Minibinder designs against a putative YhgA-like transposase

The target is a putative transposase from Eubacteriales, a YhgA-like domain-containing protein, of which this sequence may be a single domain.

Target sequence: MLFEVHYFQNIHWFQTDLQQVCGFLQRTNDKTALREYVKANEEVFSKLEEDTFDLLTVMSGIRAMKLIKRDVETVGGEFDMCKAFDDMMRDSKQEGIREGRREGERKTEERMNELIQKLVYAGRINDLLQASNNKKYRKKLMAELGIA

Starting minibinder: GPLEAFLKVLESFSANGEASPEAKRVARAIARLFKRSGDKGTSKKELMEMALIVFPSLLNAVENWDELSDDDKEAYKQIGEALLEFAMRILKQ

Structure prediction before any mutation:
Amino acid sequence: MLFEVHYFQNIHWFQTDLQQVCGFLQRTNDKTALREYVKANEEVFSKLEEDTFDLLTVMSGIRAMKLIKRDVETVGGEFDMCKAFDDMMRDSKQEGIREGRREGERKTEERMNELIQKLVYAGRINDLLQASNNKKYRKKLMAELGIA
Amino acid sequence: GPLEAFLKVLESFSANGEASPEAKRVARAIARLFKRSGDKGTSKKELMEMALIVFPSLLNAVENWDELSDDDKEAYKQIGEALLEFAMRILKQ
């Protein structure tokens, strides 16, 4: 768990920076882990610029973020993702009874991440490009590489 | 270099009149994050790795988020291609 962790090298360059965004994106399949990550980095995620908030909304695929965006805007025109998650967790408890735990979408994203890692490790960059534009080819590669 | 070329592509999407304001903001956010990270001395390899973390999230949104307009899906698709092109140029060095 701690070994995407070159964080000990220089904390200064991790503020609203790309690395903290990537940490968010790597946790989108586990809402509990994601919320704890956002709380642990409150100094960044409680004051997001609008464009970064929109980025995280699109990248996470969390529809509720679009609906609550204006509710979490601060007086300075920034956006509080910590508040967004608190509000969504309250609403998710109400919805969790209906949706259960699992959507095929979470497994699909995990499979895509695994495919990318395997193709990059193997140096198969042209396959990665083709998989990005061709869902049938992507599924074929997943079968070839044993990705369920 | 590869980073500068990538940032110019994203800048063009910010100026594109067909994408929604939200999609233009996403392009600007990605450009700003990568530029700041590069300016702070983040290695090319690390930037490439982070591009490969961002790319699958974009692809998932394009393919699975039905509420996105066709114009926004096309914009995000092109941003994803730029991310991959950037990563490929670093991997081939």

All structures and binding outcomes here were predicted by computation, and none was measured in an assay.

Design 1. With R25H/V54Q made in the starting binder, predicted binding went down sharply. R25, on binder helix 2, had formed salt bridges with target E50 and D54, while V54, on helix 3, had rested against target L25 and M59. The variant could not be placed reliably, so its new contacts were unknown. A polar glutamine may have suited that hydrophobic patch poorly, but the two changes could not be separated here. Neither was kept.

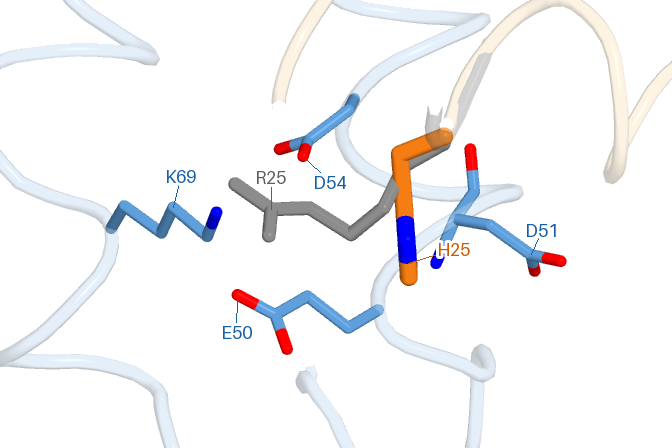
R25H laid onto the earlier design's pose near target E50, D51, D54 and K69, with the old side chain gray, the new one orange and target residues blue. Here and below, any dashes link polar atoms that lie close in one sampled model; a bond that most other predictions lack is treated as absent in the text.

Design 2. The status of F34L/L58F was a predicted affinity far below that of the starting binder, still the best design so far. Binder F34 had touched target L18, and binder L58 had touched target M59. No trustworthy complex emerged for the variant. Both positions remained hydrophobic, which suggested that size and shape mattered too: leucine might have left a gap, or phenylalanine might have crowded the methionine. The pair was dropped.

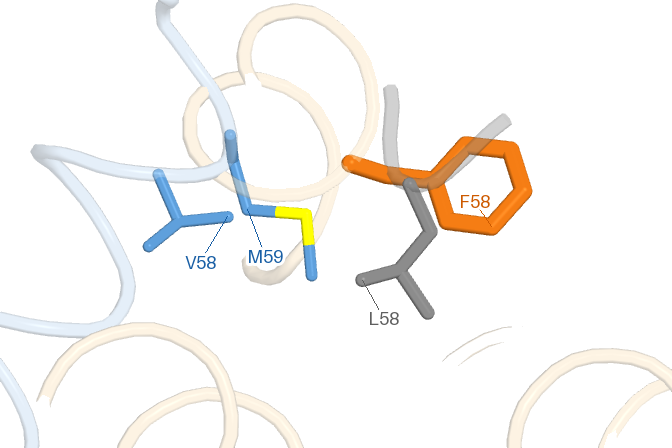
L58F laid onto the earlier design's pose beside target V58 and M59.

Design 3. When the binder carried L52M/L84H, its predicted affinity fell steeply. L52 on helix 3 had leaned on target V120, and L84 on helix 4 on target L128 and L129. Neither replacement kept a consistent contact, and across the interface binder R25 lost its salt bridge to target E50. The more polar histidine was plausibly a poor partner for the target's leucines, though the flexible methionine could have contributed. The starting binder stayed in place.

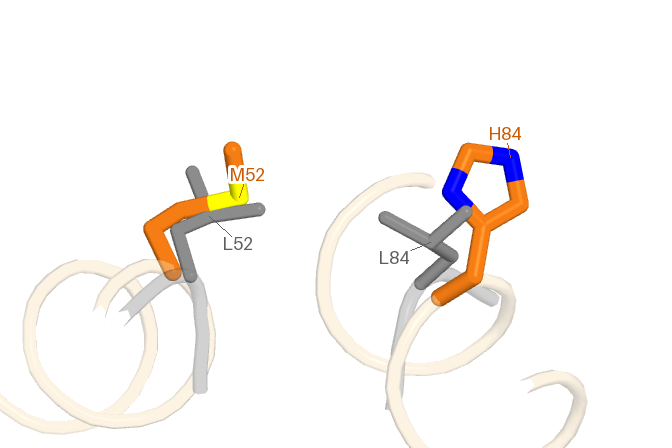
L84H and L52M, with the old binder laid onto the new pose and no target residue close enough to be drawn.

Design 4. What happened with R25E/L33M was that computed binding dropped a long way. Binder E25 still touched target D51, but it put a negative charge beside target E50 and D54, where arginine had made salt bridges. Binder M33 kept the leucine's contacts with target D17, L18 and V21 and also reached L55. Repulsion from the acidic patch was therefore the likelier cause, although neither change was tried alone. Both were discarded.

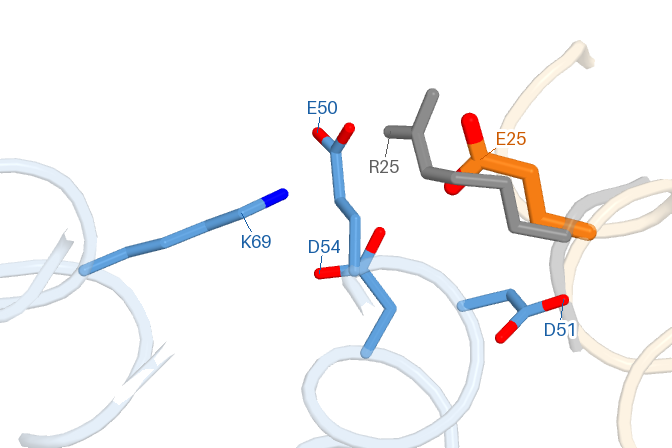
R25E among target E50, D51, D54 and K69.

Design 5. For P56G/Y76E, the predicted status was a greatly diminished affinity versus the best design so far. Binder P56 had sat against target N113 and I116, and Y76, on helix 4, against target V58. Both new residues lost steady contact and the binder shifted on the target. Glycine may have loosened helix 3, or a charged glutamate may have been unable to replace the aromatic ring next to a valine. The changes were not retained.

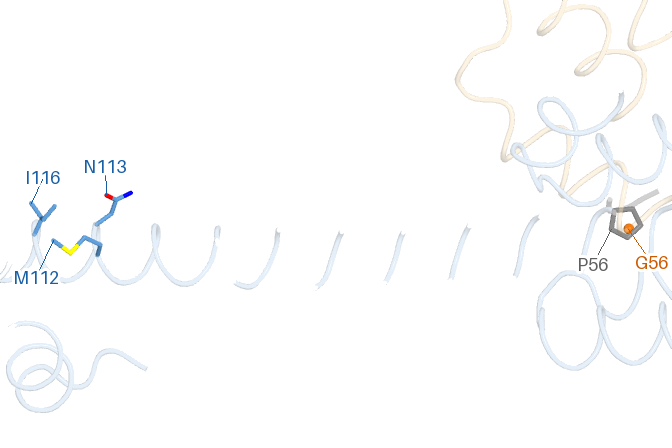
P56G near target M112, N113 and I116.

Design 6. Once the binder carried R36E/V54K, its expected affinity fell heavily. Binder R36 had formed a salt bridge with target E49, and V54 had met target L25 and M59. The variant's position was too uncertain to read contacts from. Chemically, glutamate would have turned an attraction into a repulsion, and lysine would have brought a charge into a hydrophobic patch, so either could have been responsible. The starting binder remained the best design so far.

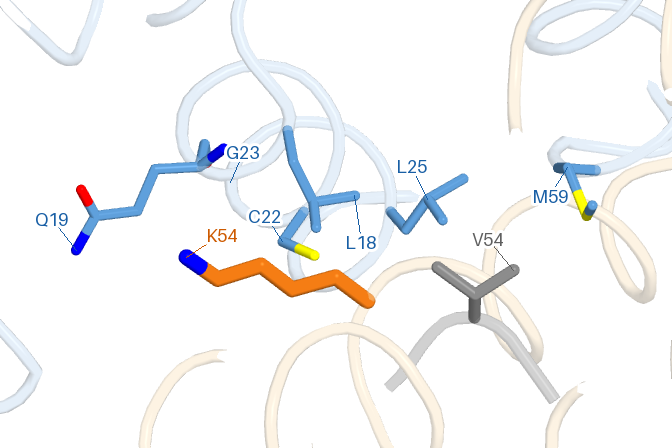
V54K laid onto the earlier design's pose, with target L18, Q19, C22, G23, L25 and M59.

Design 7. With A29E/S57T, modelled binding went far down. Binder A29 had fitted against target D51 and L55, and binder S57 against target M59. Again the prediction settled on no dependable arrangement. Both changes enlarged a small interface residue, so crowding was a reasonable inference. Glutamate would also have faced the like charge of target D51, and the branched threonine is less comfortable in a helix. Neither change went forward.

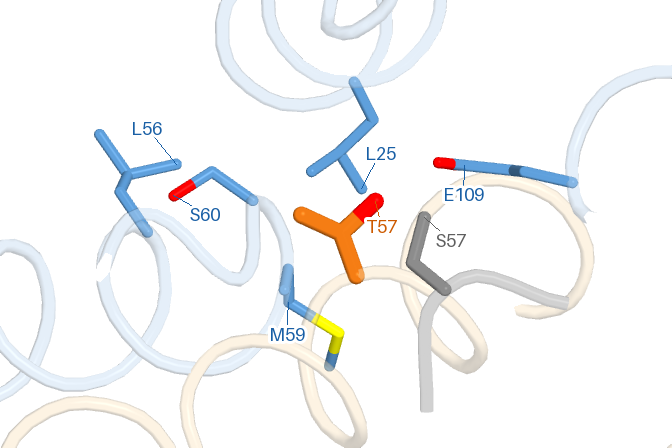
S57T laid onto the earlier design's pose, with target L25, L56, M59, S60 and E109.

Design 8. The status of P56L/E63K was a predicted affinity roughly retained from the best design so far. Binder L56 did not hold the proline's contacts with target N113 and I116. Binder K63 gave up the salt bridge to target R138 and only grazed target S132. Elsewhere, binder V26 moved from target D54 to V58, and binder W65 gained a hydrogen bond to the backbone of that same valine. Either the lost contacts mattered little or the new ones compensated. This also suggested that design 5 had suffered from more than the loss of the proline's contacts. With no clear gain, the starting binder was kept.

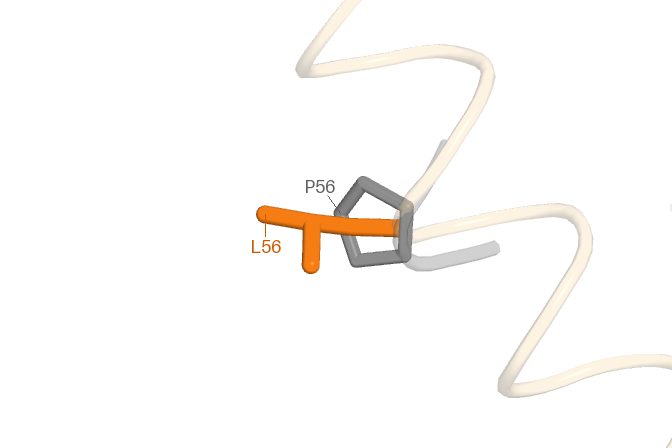
P56L, with the old binder laid onto the new pose and no target residue near enough to be drawn.

Design 9. When the binder carried R32M/F55Y, its computed affinity fell markedly. Binder R32 had made salt bridges with target E49 and D51 and a hydrogen bond to T52, while binder F55 had lain against target I116 and S132. The variant had no credible placement. Methionine could not have reproduced the arginine's charged network, and the tyrosine hydroxyl may have lacked room or a partner. The loss could not be assigned to either change, and both were set aside.

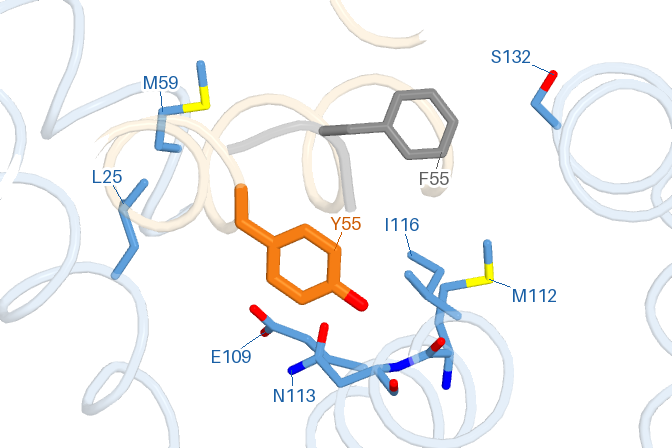
F55Y laid onto the earlier design's pose, with target L25, M59, E109, M112, N113, I116 and S132.

Design 10. What happened with R25H/E67D was that predicted binding went up. Binder H25 lay against target E50, D51 and D54 and hydrogen bonded to D54. It lacked the arginine's salt bridges, but it also avoided the like-charge approach to target K69. In a binder loop, the shorter D67 lost the salt bridge to target R63 and only brushed it. Binder V26 traded target D54 for V58, and binder R32 gained close contact with target E49.

A compact hydrogen-bonding ring may have suited an acidic patch with a lysine nearby, although the gain belonged to the pair. Since R25H was tolerated here, V54Q became the stronger suspect in design 1. R25H/E67D was carried forward as the best design so far.

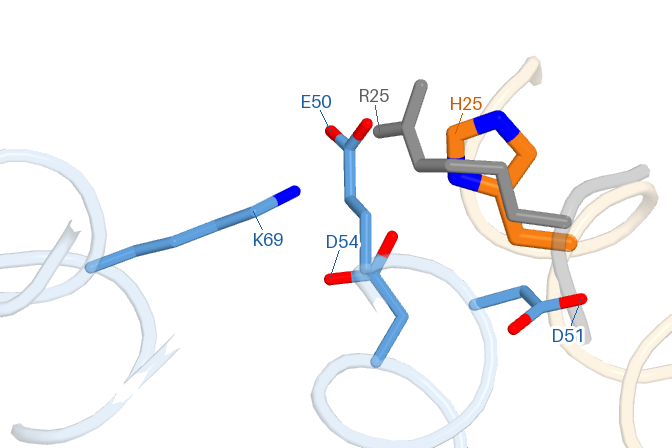
R25H beside target E50, D51, D54 and K69.

Design 11. The status of L47F/E81D, added to design 10, was a severely diminished predicted affinity. Binder L47 had only skimmed target L18, and F47 made no lasting contact. On helix 4, E81 had hydrogen bonded to target N133, whereas D81 merely came near S132 and N133. Binder L33 also lost target D17, and F34 lost target L18. Aspartate was perhaps too short for the hydrogen bond, and the bulky ring may have disturbed the packing around target L18. Design 10 was kept.

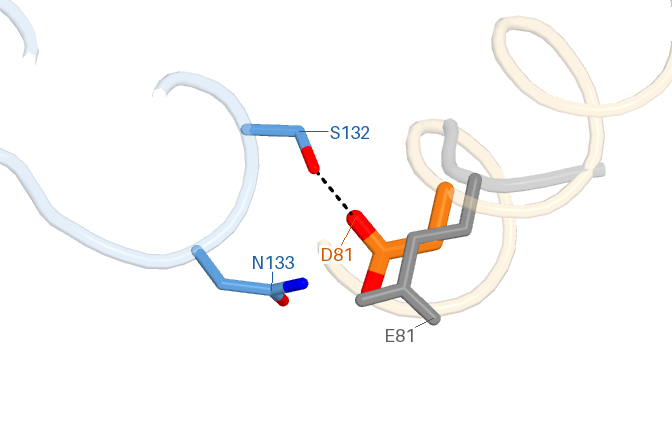
E81D next to target S132 and N133.

Design 12. When design 10 also carried T42V/S57A, its predicted affinity rose. In a binder loop, T42 had made no regular contact, and V42 just reached target T16. Binder S57 had touched target L25 and M59 in design 10, and A57 kept only L25. These small differences did not explain the gain by themselves. Alanine favors a helix and removes a hydroxyl from hydrophobic surroundings, which would also fit the decline seen with threonine in design 7, but no variant isolated it. Both changes were carried forward in the new best design so far.

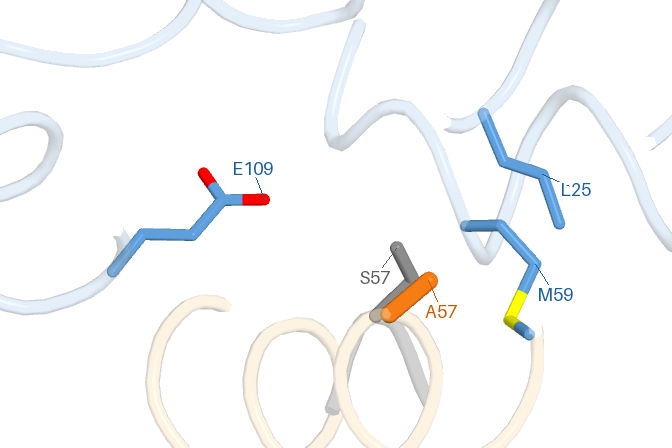
S57A with target L25, M59 and E109.

Design 13. With L84Y/E85L added to design 12, expected binding went down substantially. Binder Y84 lost the leucine's contacts with target L128 and L129, and position 85 had no stable contact before or after. The binder shifted, and its F34 left target L18. As in design 3, a ring with a polar group at position 84 accompanied a large loss, suggesting that this spot preferred an aliphatic side chain. Design 12 stayed in place.

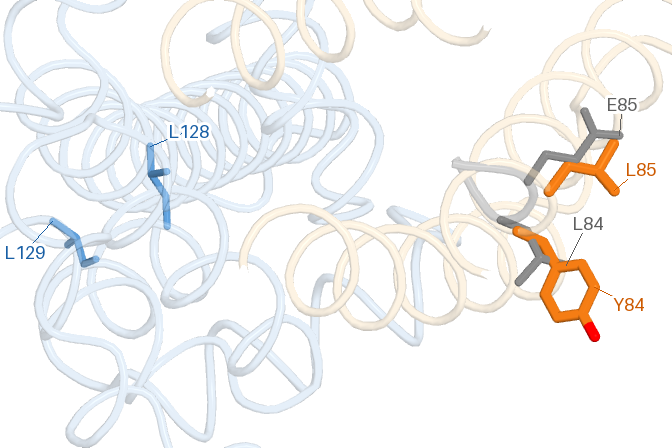
L84Y and E85L near target L128 and L129.

Design 14. For L33S/E85Q, the predicted status was an affinity far lower than that of the best design so far. Binder S33 hydrogen bonded to target D17 and still touched L18, but lost V21. Binder Q85 made only a glancing contact with target L129, and binder M50 lost target Q19. The new hydrogen bond probably could not repay the hydrophobic surface that leucine had covered, though E85Q could not be excluded. The pair was dropped.

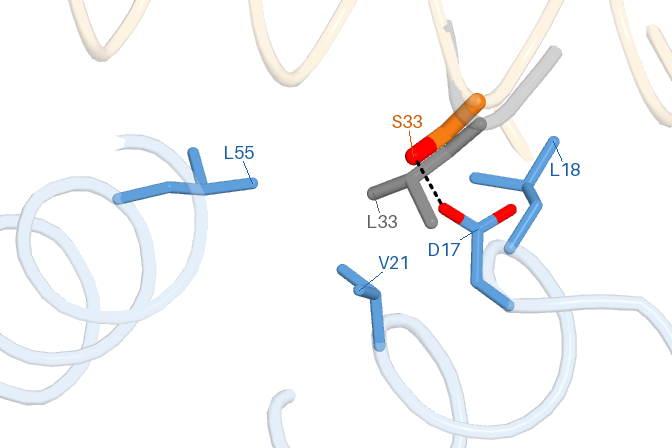
L33S with target D17, L18, V21 and L55.

Design 15. When the binder carried W65S/K92S, its modelled affinity fell sharply. W65, in a binder loop, had spread across target V58, G61, R63 and K66 and hydrogen bonded to the backbone of V58. Serine preserved none of this. Binder position 92 had no persistent contact with either side chain, so removal of the tryptophan was the most plausible cause. Neither change was kept.

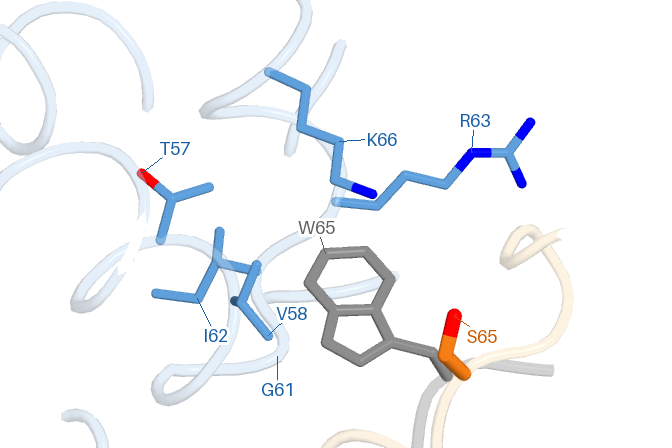
W65S with target T57, V58, G61, I62, R63 and K66.

The best design overall was design 12, carrying R25H/T42V/S57A/E67D. It was predicted to bind better than the starting binder, with a confidently modelled interface.

Final sequence: GPLEAFLKVLESFSANGEASPEAKHVARAIARLFKRSGDKGVSKKELMEMALIVFPALLNAVENWDDLSDDDKEAYKQIGEALLEFAMRILKQ

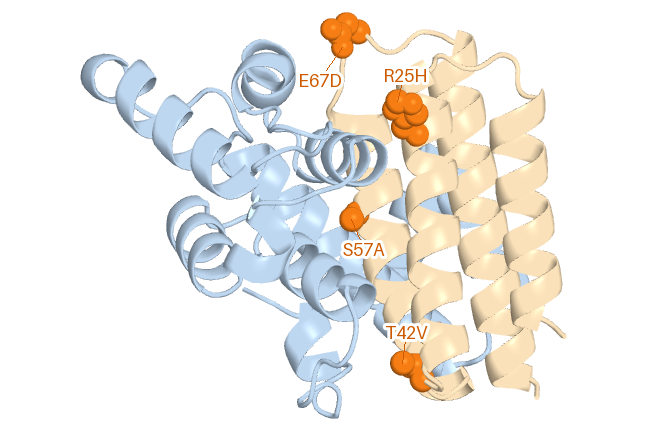
The whole final complex, with the target pale blue, the binder pale orange and the side chains that differ from the start as orange spheres.

Because changes came in pairs, the preferences at single positions remain inferences. Along binder helix 2, the predictions favored meeting the target's acidic E49, E50, D51 and D54 with histidine at 25, arginines at 32 and 36, and a small alanine at 29. They favored hydrophobic L33 and F34 against target L18.

On helix 3, they favored binder V54, A57 and L58 against target L25 and M59, with F55 toward target I116 and L52 toward V120. Binder W65 and Y76 supplied aromatic cover for target V58, and binder L84 supplied an aliphatic partner for target L128 and L129. The binder salt bridges from positions 63 and 67 appeared dispensable.

The predictions argued against acidic side chains at binder 25, 29 or 36, polar or charged ones at 33, 54 or 84, added bulk at 57 or 58, and a small residue in place of W65.